# Designing a minibinder against a YfbK domain-containing protein

Our target is a YfbK domain-containing protein from Enterobacteriaceae.

Target sequence: MCIRDRPSEDMRFRAAVDAYGQKLRGSEYLNNTSWQQIKQWAQKAKVEDPHGYRAELIRLIGLAKDLGLALIHI

Starting binder: SGPALEASRMYLHALSRFKAGEIKEALRLVKKYKKRVKEMFEEAKRNGDPYASFYDDVYHALDNLEKEIKRQQ

Every structure and outcome here is a model's prediction, plausible but unconfirmed by experiment.

## Lysine 19 to tryptophan

We begin in the binder's first helix, changing lysine 19 to tryptophan. The lysine rests against target Ala70.

This substitution is predicted to be severely damaging. The model cannot place the binder reliably, perhaps because the bulky ring fits poorly here. The starting design remains our baseline.

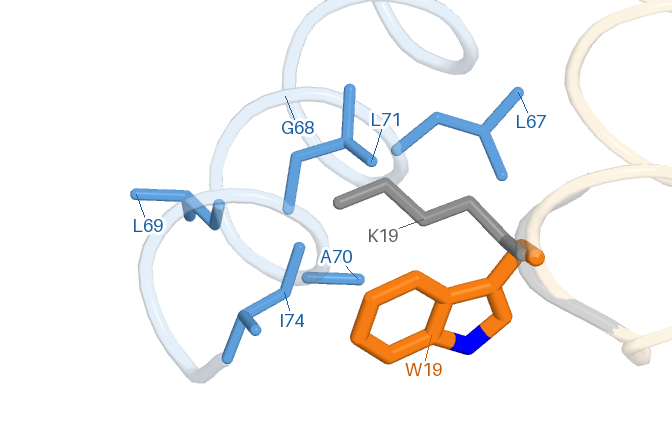
Lysine 19 (gray) to tryptophan (orange), with target Leu67, Ala70 and Leu71 in blue. Only one of the repeated predictions is pictured each time, with dashes for its possible hydrogen bonds; the text goes by what most predictions agree on, which may be fewer bonds.

## Leucine 5 to proline, lysine 19 to glutamine

Now we pair leucine 5 to proline with lysine 19 to glutamine. Leu5, early in helix 1, touches target Tyr53, Glu56, Leu57 and Leu60; Lys19 meets target Ala70.

By the model, this variant is more likely to bind, and it becomes the baseline. Pro5 keeps Tyr53 and Glu56, while Gln19 touches target Leu67 and Leu71 and hydrogen-bonds to Leu67's backbone. Binder Gly2 and Ser16 lose contacts. Proline's rigidity or the new bond could help, but we cannot separate them.

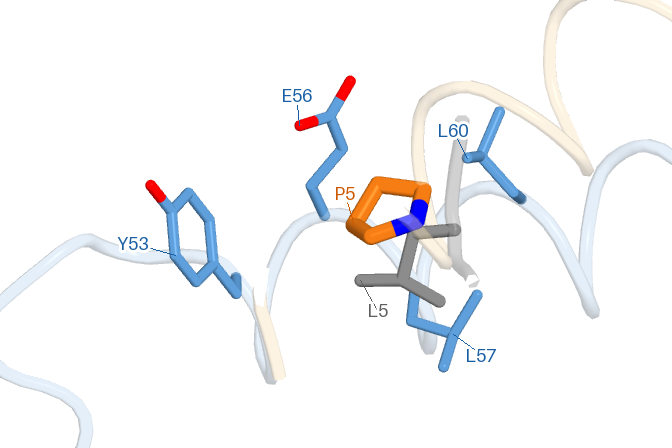
Leucine 5 to proline, beside target Tyr53, Glu56, Leu57 and Leu60.

## Phenylalanine 54 to isoleucine, leucine 65 to aspartate

Both substitutions fall in the binder's third helix. Phe54 lies against target Val17, Tyr20 and Gly21, while Leu65 only grazes target Ile74.

The pair is predicted to be very damaging, leaving no dependable binding arrangement. Losing the flat ring could be responsible, as could charging a hydrophobic position.

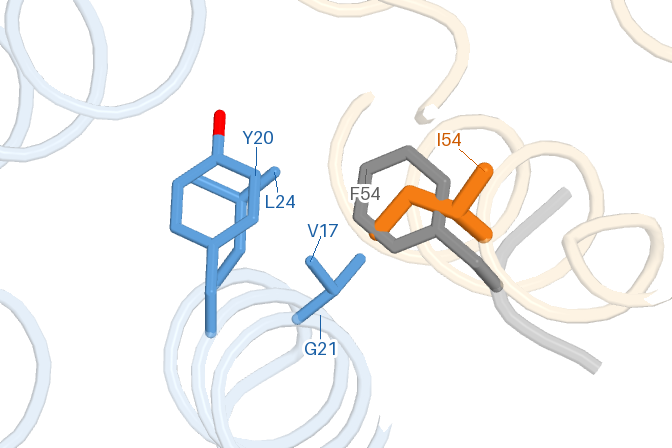
Phenylalanine 54 to isoleucine, near target Val17, Tyr20 and Gly21.

## Glutamine 72 to asparagine

Near the binder's end, we shorten glutamine 72 to asparagine. The glutamine has no lasting target contact.

This is predicted to be tolerated, with no clear gain, so we keep the baseline. Asparagine finds no partner either, which probably explains the indifference, although binder Ser8 and Phe18 lose some packing.

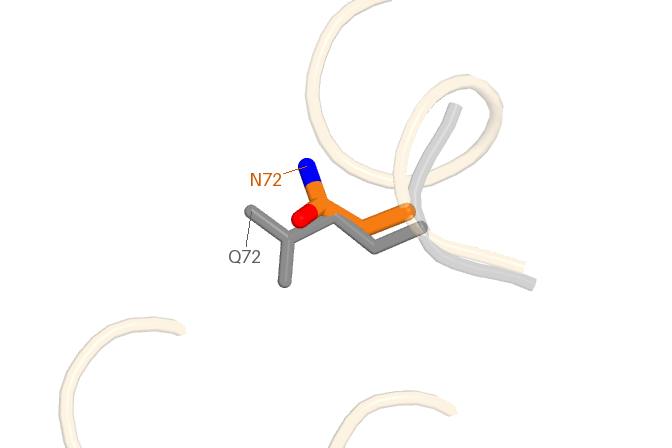
Glutamine 72 to asparagine, with no target residue close enough to show.

## Proline 5 to methionine, phenylalanine 54 to tyrosine

Here, binder Pro5 starts against target Tyr53 and Glu56, and binder Phe54 against target Val17, Tyr20 and Gly21.

The model makes this variant far less likely to bind. Yet both replacements keep those neighbours, and methionine adds target Leu57. The contacts do not explain the result.

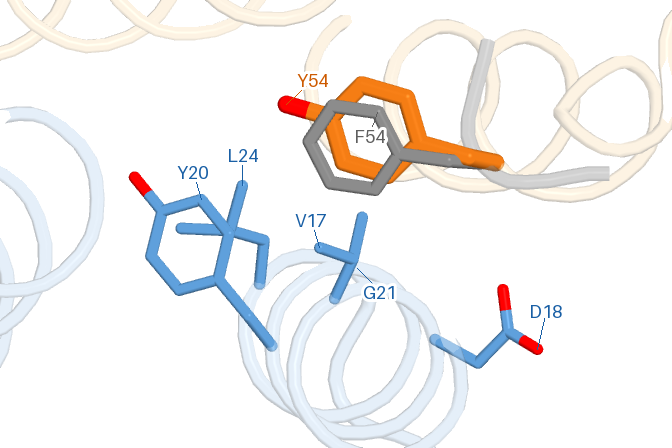
Phenylalanine 54 to tyrosine, near target Val17, Asp18, Tyr20 and Gly21.

## Proline 5 to isoleucine

What about changing only proline 5 to isoleucine, where the binder meets target Tyr53 and Glu56?

Binding is about equally likely, by the model, and proline stays. Isoleucine holds the same partners, suggesting that a branched hydrocarbon can do this job too. Elsewhere, binder Ser53 gains a hydrogen bond to target Asp18, while binder Arg9 approaches the similarly charged target Arg59.

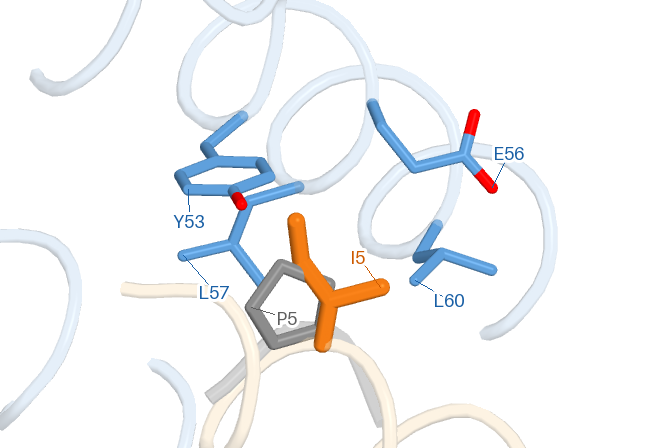
Proline 5 to isoleucine, beside target Tyr53 and Glu56.

## Glutamine 19 to glutamate, aspartate 57 to lysine

These substitutions both alter charge. Binder Gln19 hydrogen-bonds to target Leu67's backbone. Binder Asp57, in helix 3, touches target Gly21, bonds to the backbone of target Gln22 and forms a salt bridge with target Arg25.

The prediction is heavily damaging, and no convincing complex emerges. Lysine facing arginine would plausibly turn attraction into repulsion, though the glutamate may contribute.

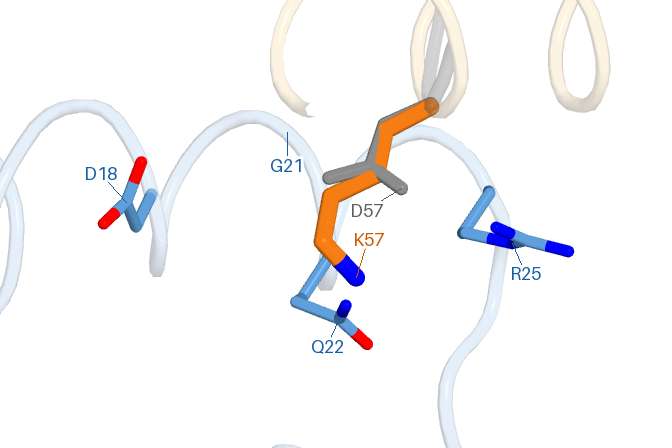
Aspartate 57 to lysine, overlaid on the baseline pose near target Asp18 and Arg25.

## Serine 53 to valine, alanine 61 to tryptophan

Next we enlarge two residues in the binder's third helix. Ser53 brushes target Asp18, and Ala61 nestles against target Leu24 and Arg25.

This variant is much less likely to bind, according to the model, which cannot settle on a placement. Tryptophan may crowd a space suited to alanine, but valine's share is unknown.

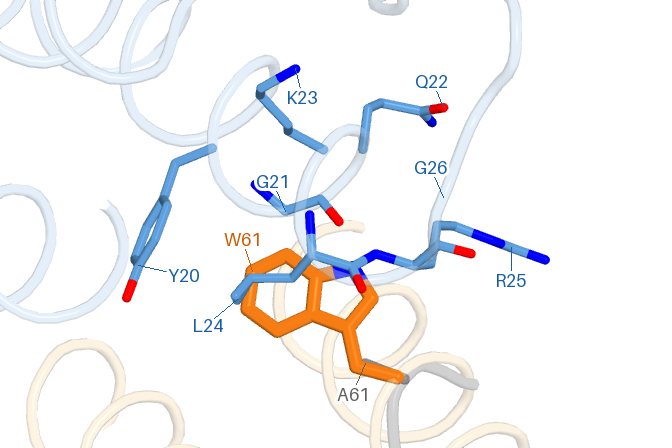
Alanine 61 to tryptophan, overlaid on the baseline pose near target Leu24 and Arg25.

## Phenylalanines 18 and 54 to tryptophan

Suppose we expand two binder rings: Phe18, which touches target Ile74, and Phe54, which covers target Val17, Tyr20 and Gly21.

Together, the substitutions are predicted to be strongly damaging. The binder's position becomes uncertain, possibly because one or both sites cannot accommodate a double ring.

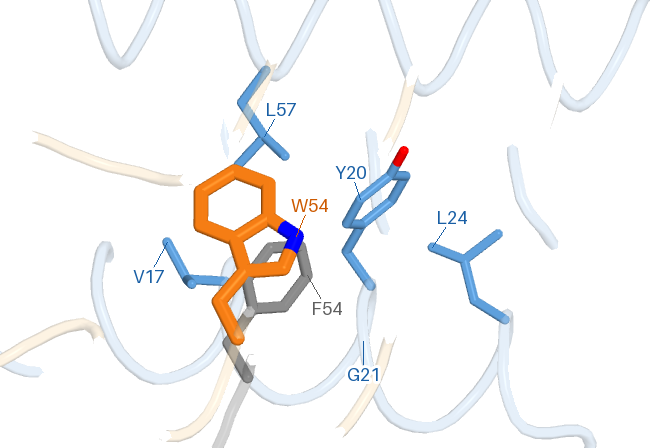
Phenylalanine 54 to tryptophan, among target Val17, Tyr20, Gly21 and Leu24.

## Arginine 9 to tyrosine, aspartate 57 to glutamate

Binder Arg9 lies along target Leu60 and pairs with target Glu56, while binder Asp57 pairs with target Arg25.

Modelled binding becomes far less likely, with no trustworthy arrangement to inspect. Tyrosine removes one salt bridge's positive charge, and glutamate's extra length may misalign the other bridge.

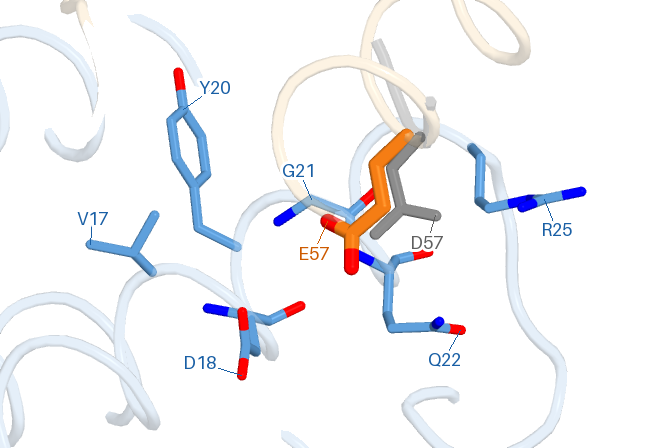
Aspartate 57 to glutamate, overlaid on the baseline pose near target Gly21 and Arg25.

## Tyrosine 51 to glutamate

In the binder loop before helix 3, we change tyrosine 51 to glutamate. The tyrosine leans on target Arg14 and Val17.

This is predicted to be damaging. Glutamate makes no persistent contact, despite the nearby arginine, and binder Phe18 loses target Ile74. The site seems to value a broad ring over an opposite charge.

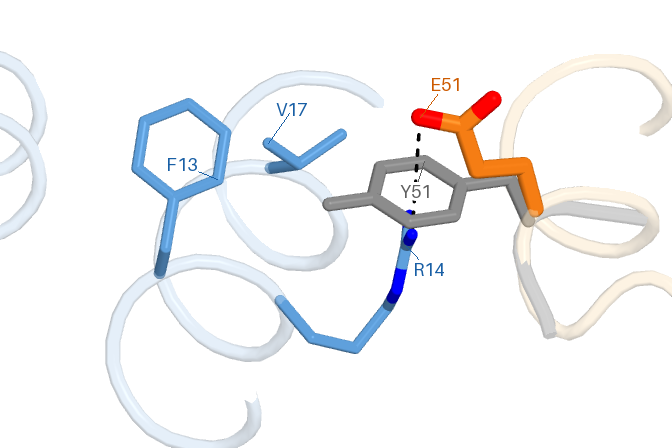
Tyrosine 51 to glutamate, beside target Phe13, Arg14 and Val17.

## Leucine 15 to phenylalanine

Back in helix 1, we change leucine 15 to phenylalanine. The leucine touches target Leu67.

The substitution is predicted to be advantageous and joins the baseline. Phe15 keeps Leu67 and reaches target Leu69 and Ile72. Binder Leu12 also gains Leu69, while binder Phe18 trades target Ile74 for Ile72. The larger ring probably covers this hydrophobic patch more completely.

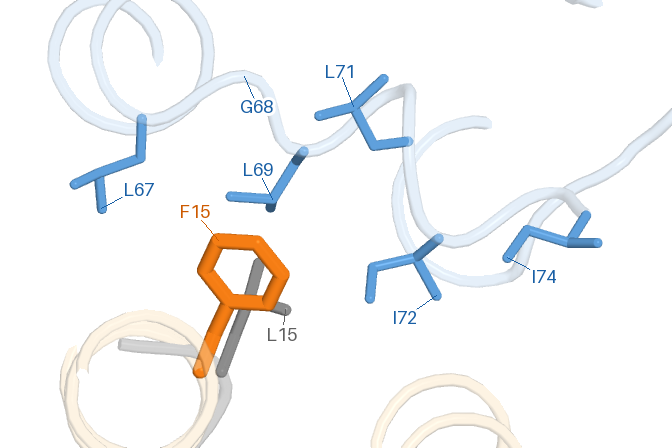
Leucine 15 to phenylalanine, near target Leu67, Leu69 and Ile72.

## Proline 5 to alanine

We return to the binder residue touching target Tyr53 and Glu56, changing proline 5 to alanine.

The model finds binding much less likely. Alanine retains only Glu56; binder Pro3 loses target Val17 and Leu57, and binder Phe15 loses target Ile72. Since isoleucine is tolerated, having enough side chain to reach Tyr53 may matter more than proline's rigidity.

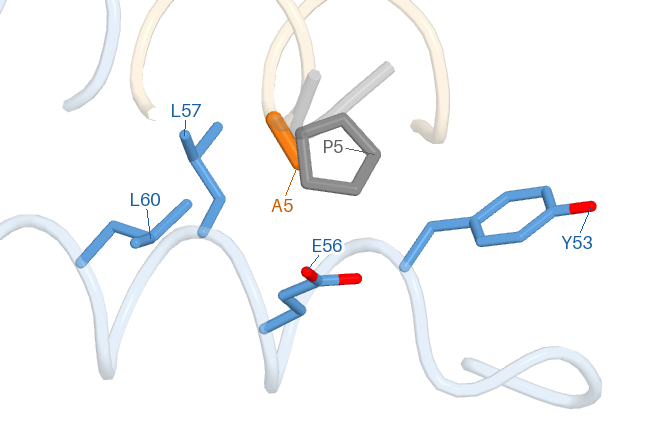
Proline 5 to alanine, beside target Tyr53, Glu56 and Leu57.

## Glutamine 19 to glutamate, aspartate 57 to asparagine

This pair adds a charge at binder Gln19, bonded to target Leu67's backbone, and removes one at binder Asp57, the partner of target Arg25.

It is predicted to be highly damaging, and the complex is left unresolved. Losing the salt bridge is a reasonable explanation, but Glu19 also accompanies the earlier Lys57 substitution and could be harmful in both.

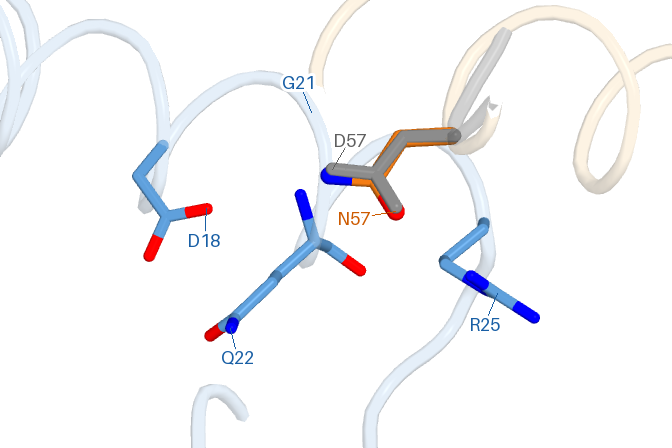
Aspartate 57 to asparagine, overlaid on the baseline pose near target Asp18 and Arg25.

## Serine 8 and alanine 61 to valine

Binder Ser8 hydrogen-bonds to target Tyr20, and binder Ala61 sits against target Leu24 and Arg25.

With valine at both positions, binding is far less likely, by the model, and no clear docking emerges. Valine lacks serine's hydroxyl and needs more room than alanine; either could matter.

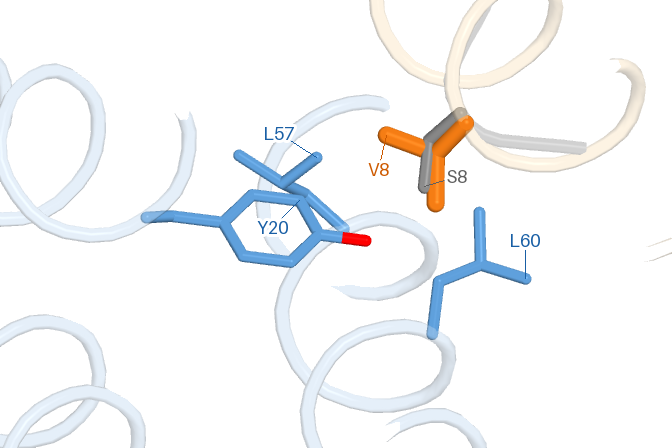
Serine 8 to valine, overlaid on the baseline pose near target Tyr20, Leu57 and Leu60.

## Leucine 12 to tyrosine

Now consider leucine 12 to tyrosine, midway along helix 1. The leucine is surrounded by target Leu60, Leu63, Ala64 and Leu69.

The predicted effect is severely damaging. The binder shifts, tyrosine merely skims target Tyr20 and Leu24, and binder Pro3 and Ser8 lose packing. This hydrophobic pocket appears unsuited to a longer side chain with a polar tip.

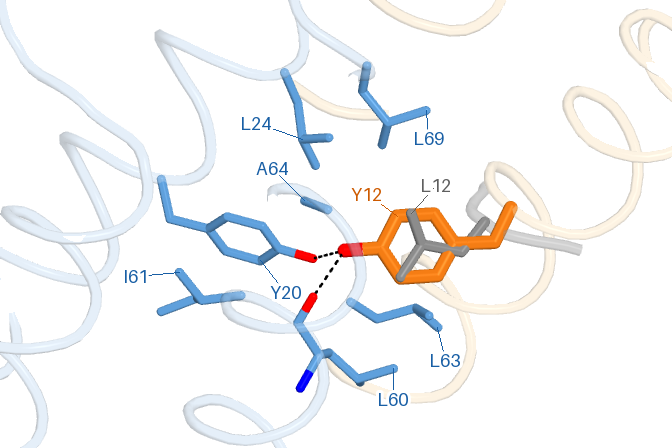
Leucine 12 to tyrosine, with target Tyr20, Leu24, Leu60 and Ala64.

## Glutamine 19 to lysine, leucine 62 to alanine

Here we restore the binder's original lysine and trim a residue in helix 3. Gln19 bonds to target Leu67's backbone; Leu62 has no regular target partner.

This variant is more likely to bind, by the model, and both substitutions enter the baseline. Lys19 keeps the backbone bond and rests against Leu67, as does binder Ser16. That packing may help, though Ala62, still without a target partner, could act indirectly.

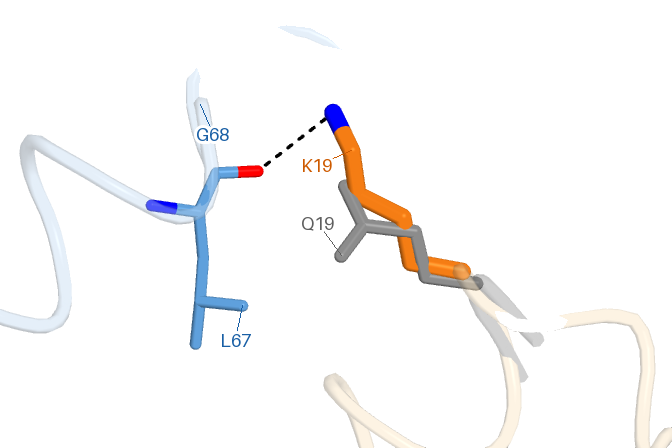
Glutamine 19 to lysine, beside target Leu67 and Gly68.

## Proline 5 to leucine, serine 8 to isoleucine

Binder Pro5 now touches target Tyr53, Glu56 and Leu57, while binder Ser8 hydrogen-bonds to target Tyr20.

The pair is predicted to be damaging, so the baseline stands. Both new residues reach target Leu60, but the hydrogen bond disappears and binder Pro3 loses target Val17 and Leu57. Those losses may outweigh the added hydrophobic contact.

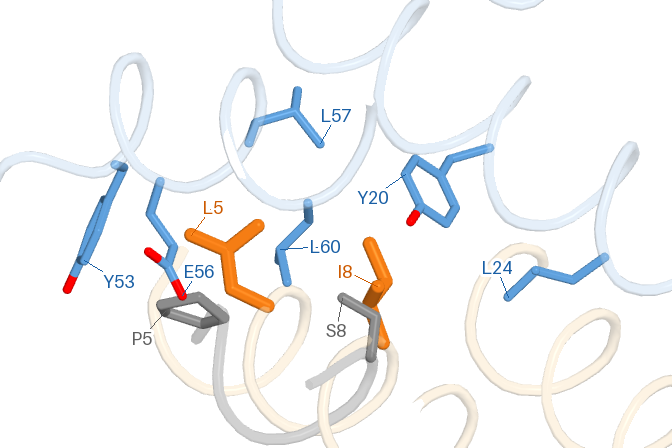
Proline 5 to leucine and serine 8 to isoleucine, near target Tyr20, Tyr53 and Leu60.

## What this target wants from a binder

The best design carries leucine 5 to proline, leucine 15 to phenylalanine and leucine 62 to alanine. The model is confident in its interface and finds it far more likely to bind than the starting design.

Final binder: SGPAPEASRMYLHAFSRFKAGEIKEALRLVKKYKKRVKEMFEEAKRNGDPYASFYDDVYHAADNLEKEIKRQQ

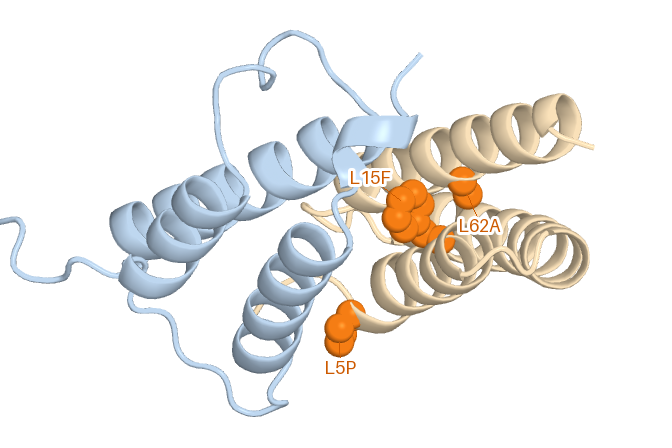
The final complex, with the target pale blue, the binder pale orange and side chains differing from the start as orange spheres.

Along the binder's first helix, the predictions favor fitted hydrophobic side chains: leucine at 12 among target Leu60, Leu63 and Ala64, and phenylalanine at 15 across target Leu67, Leu69 and Ile72. Proline or isoleucine suits position 5, against target Tyr53, and lysine or glutamine at 19 can bond to target Leu67's backbone. In the binder's loop, they favor tyrosine at 51, against target Arg14 and Val17.

More tentatively, since the evidence comes from paired substitutions, they favor keeping binder Phe54 over target Gly21, a small residue at 61, and three polar links: binder Ser8, Arg9 and Asp57 to target Tyr20, Glu56 and Arg25, respectively.

They argue against alanine at binder position 5, tyrosine at 12, tryptophan at 19 and glutamate at 51, and against assuming that a larger side chain makes a better fit.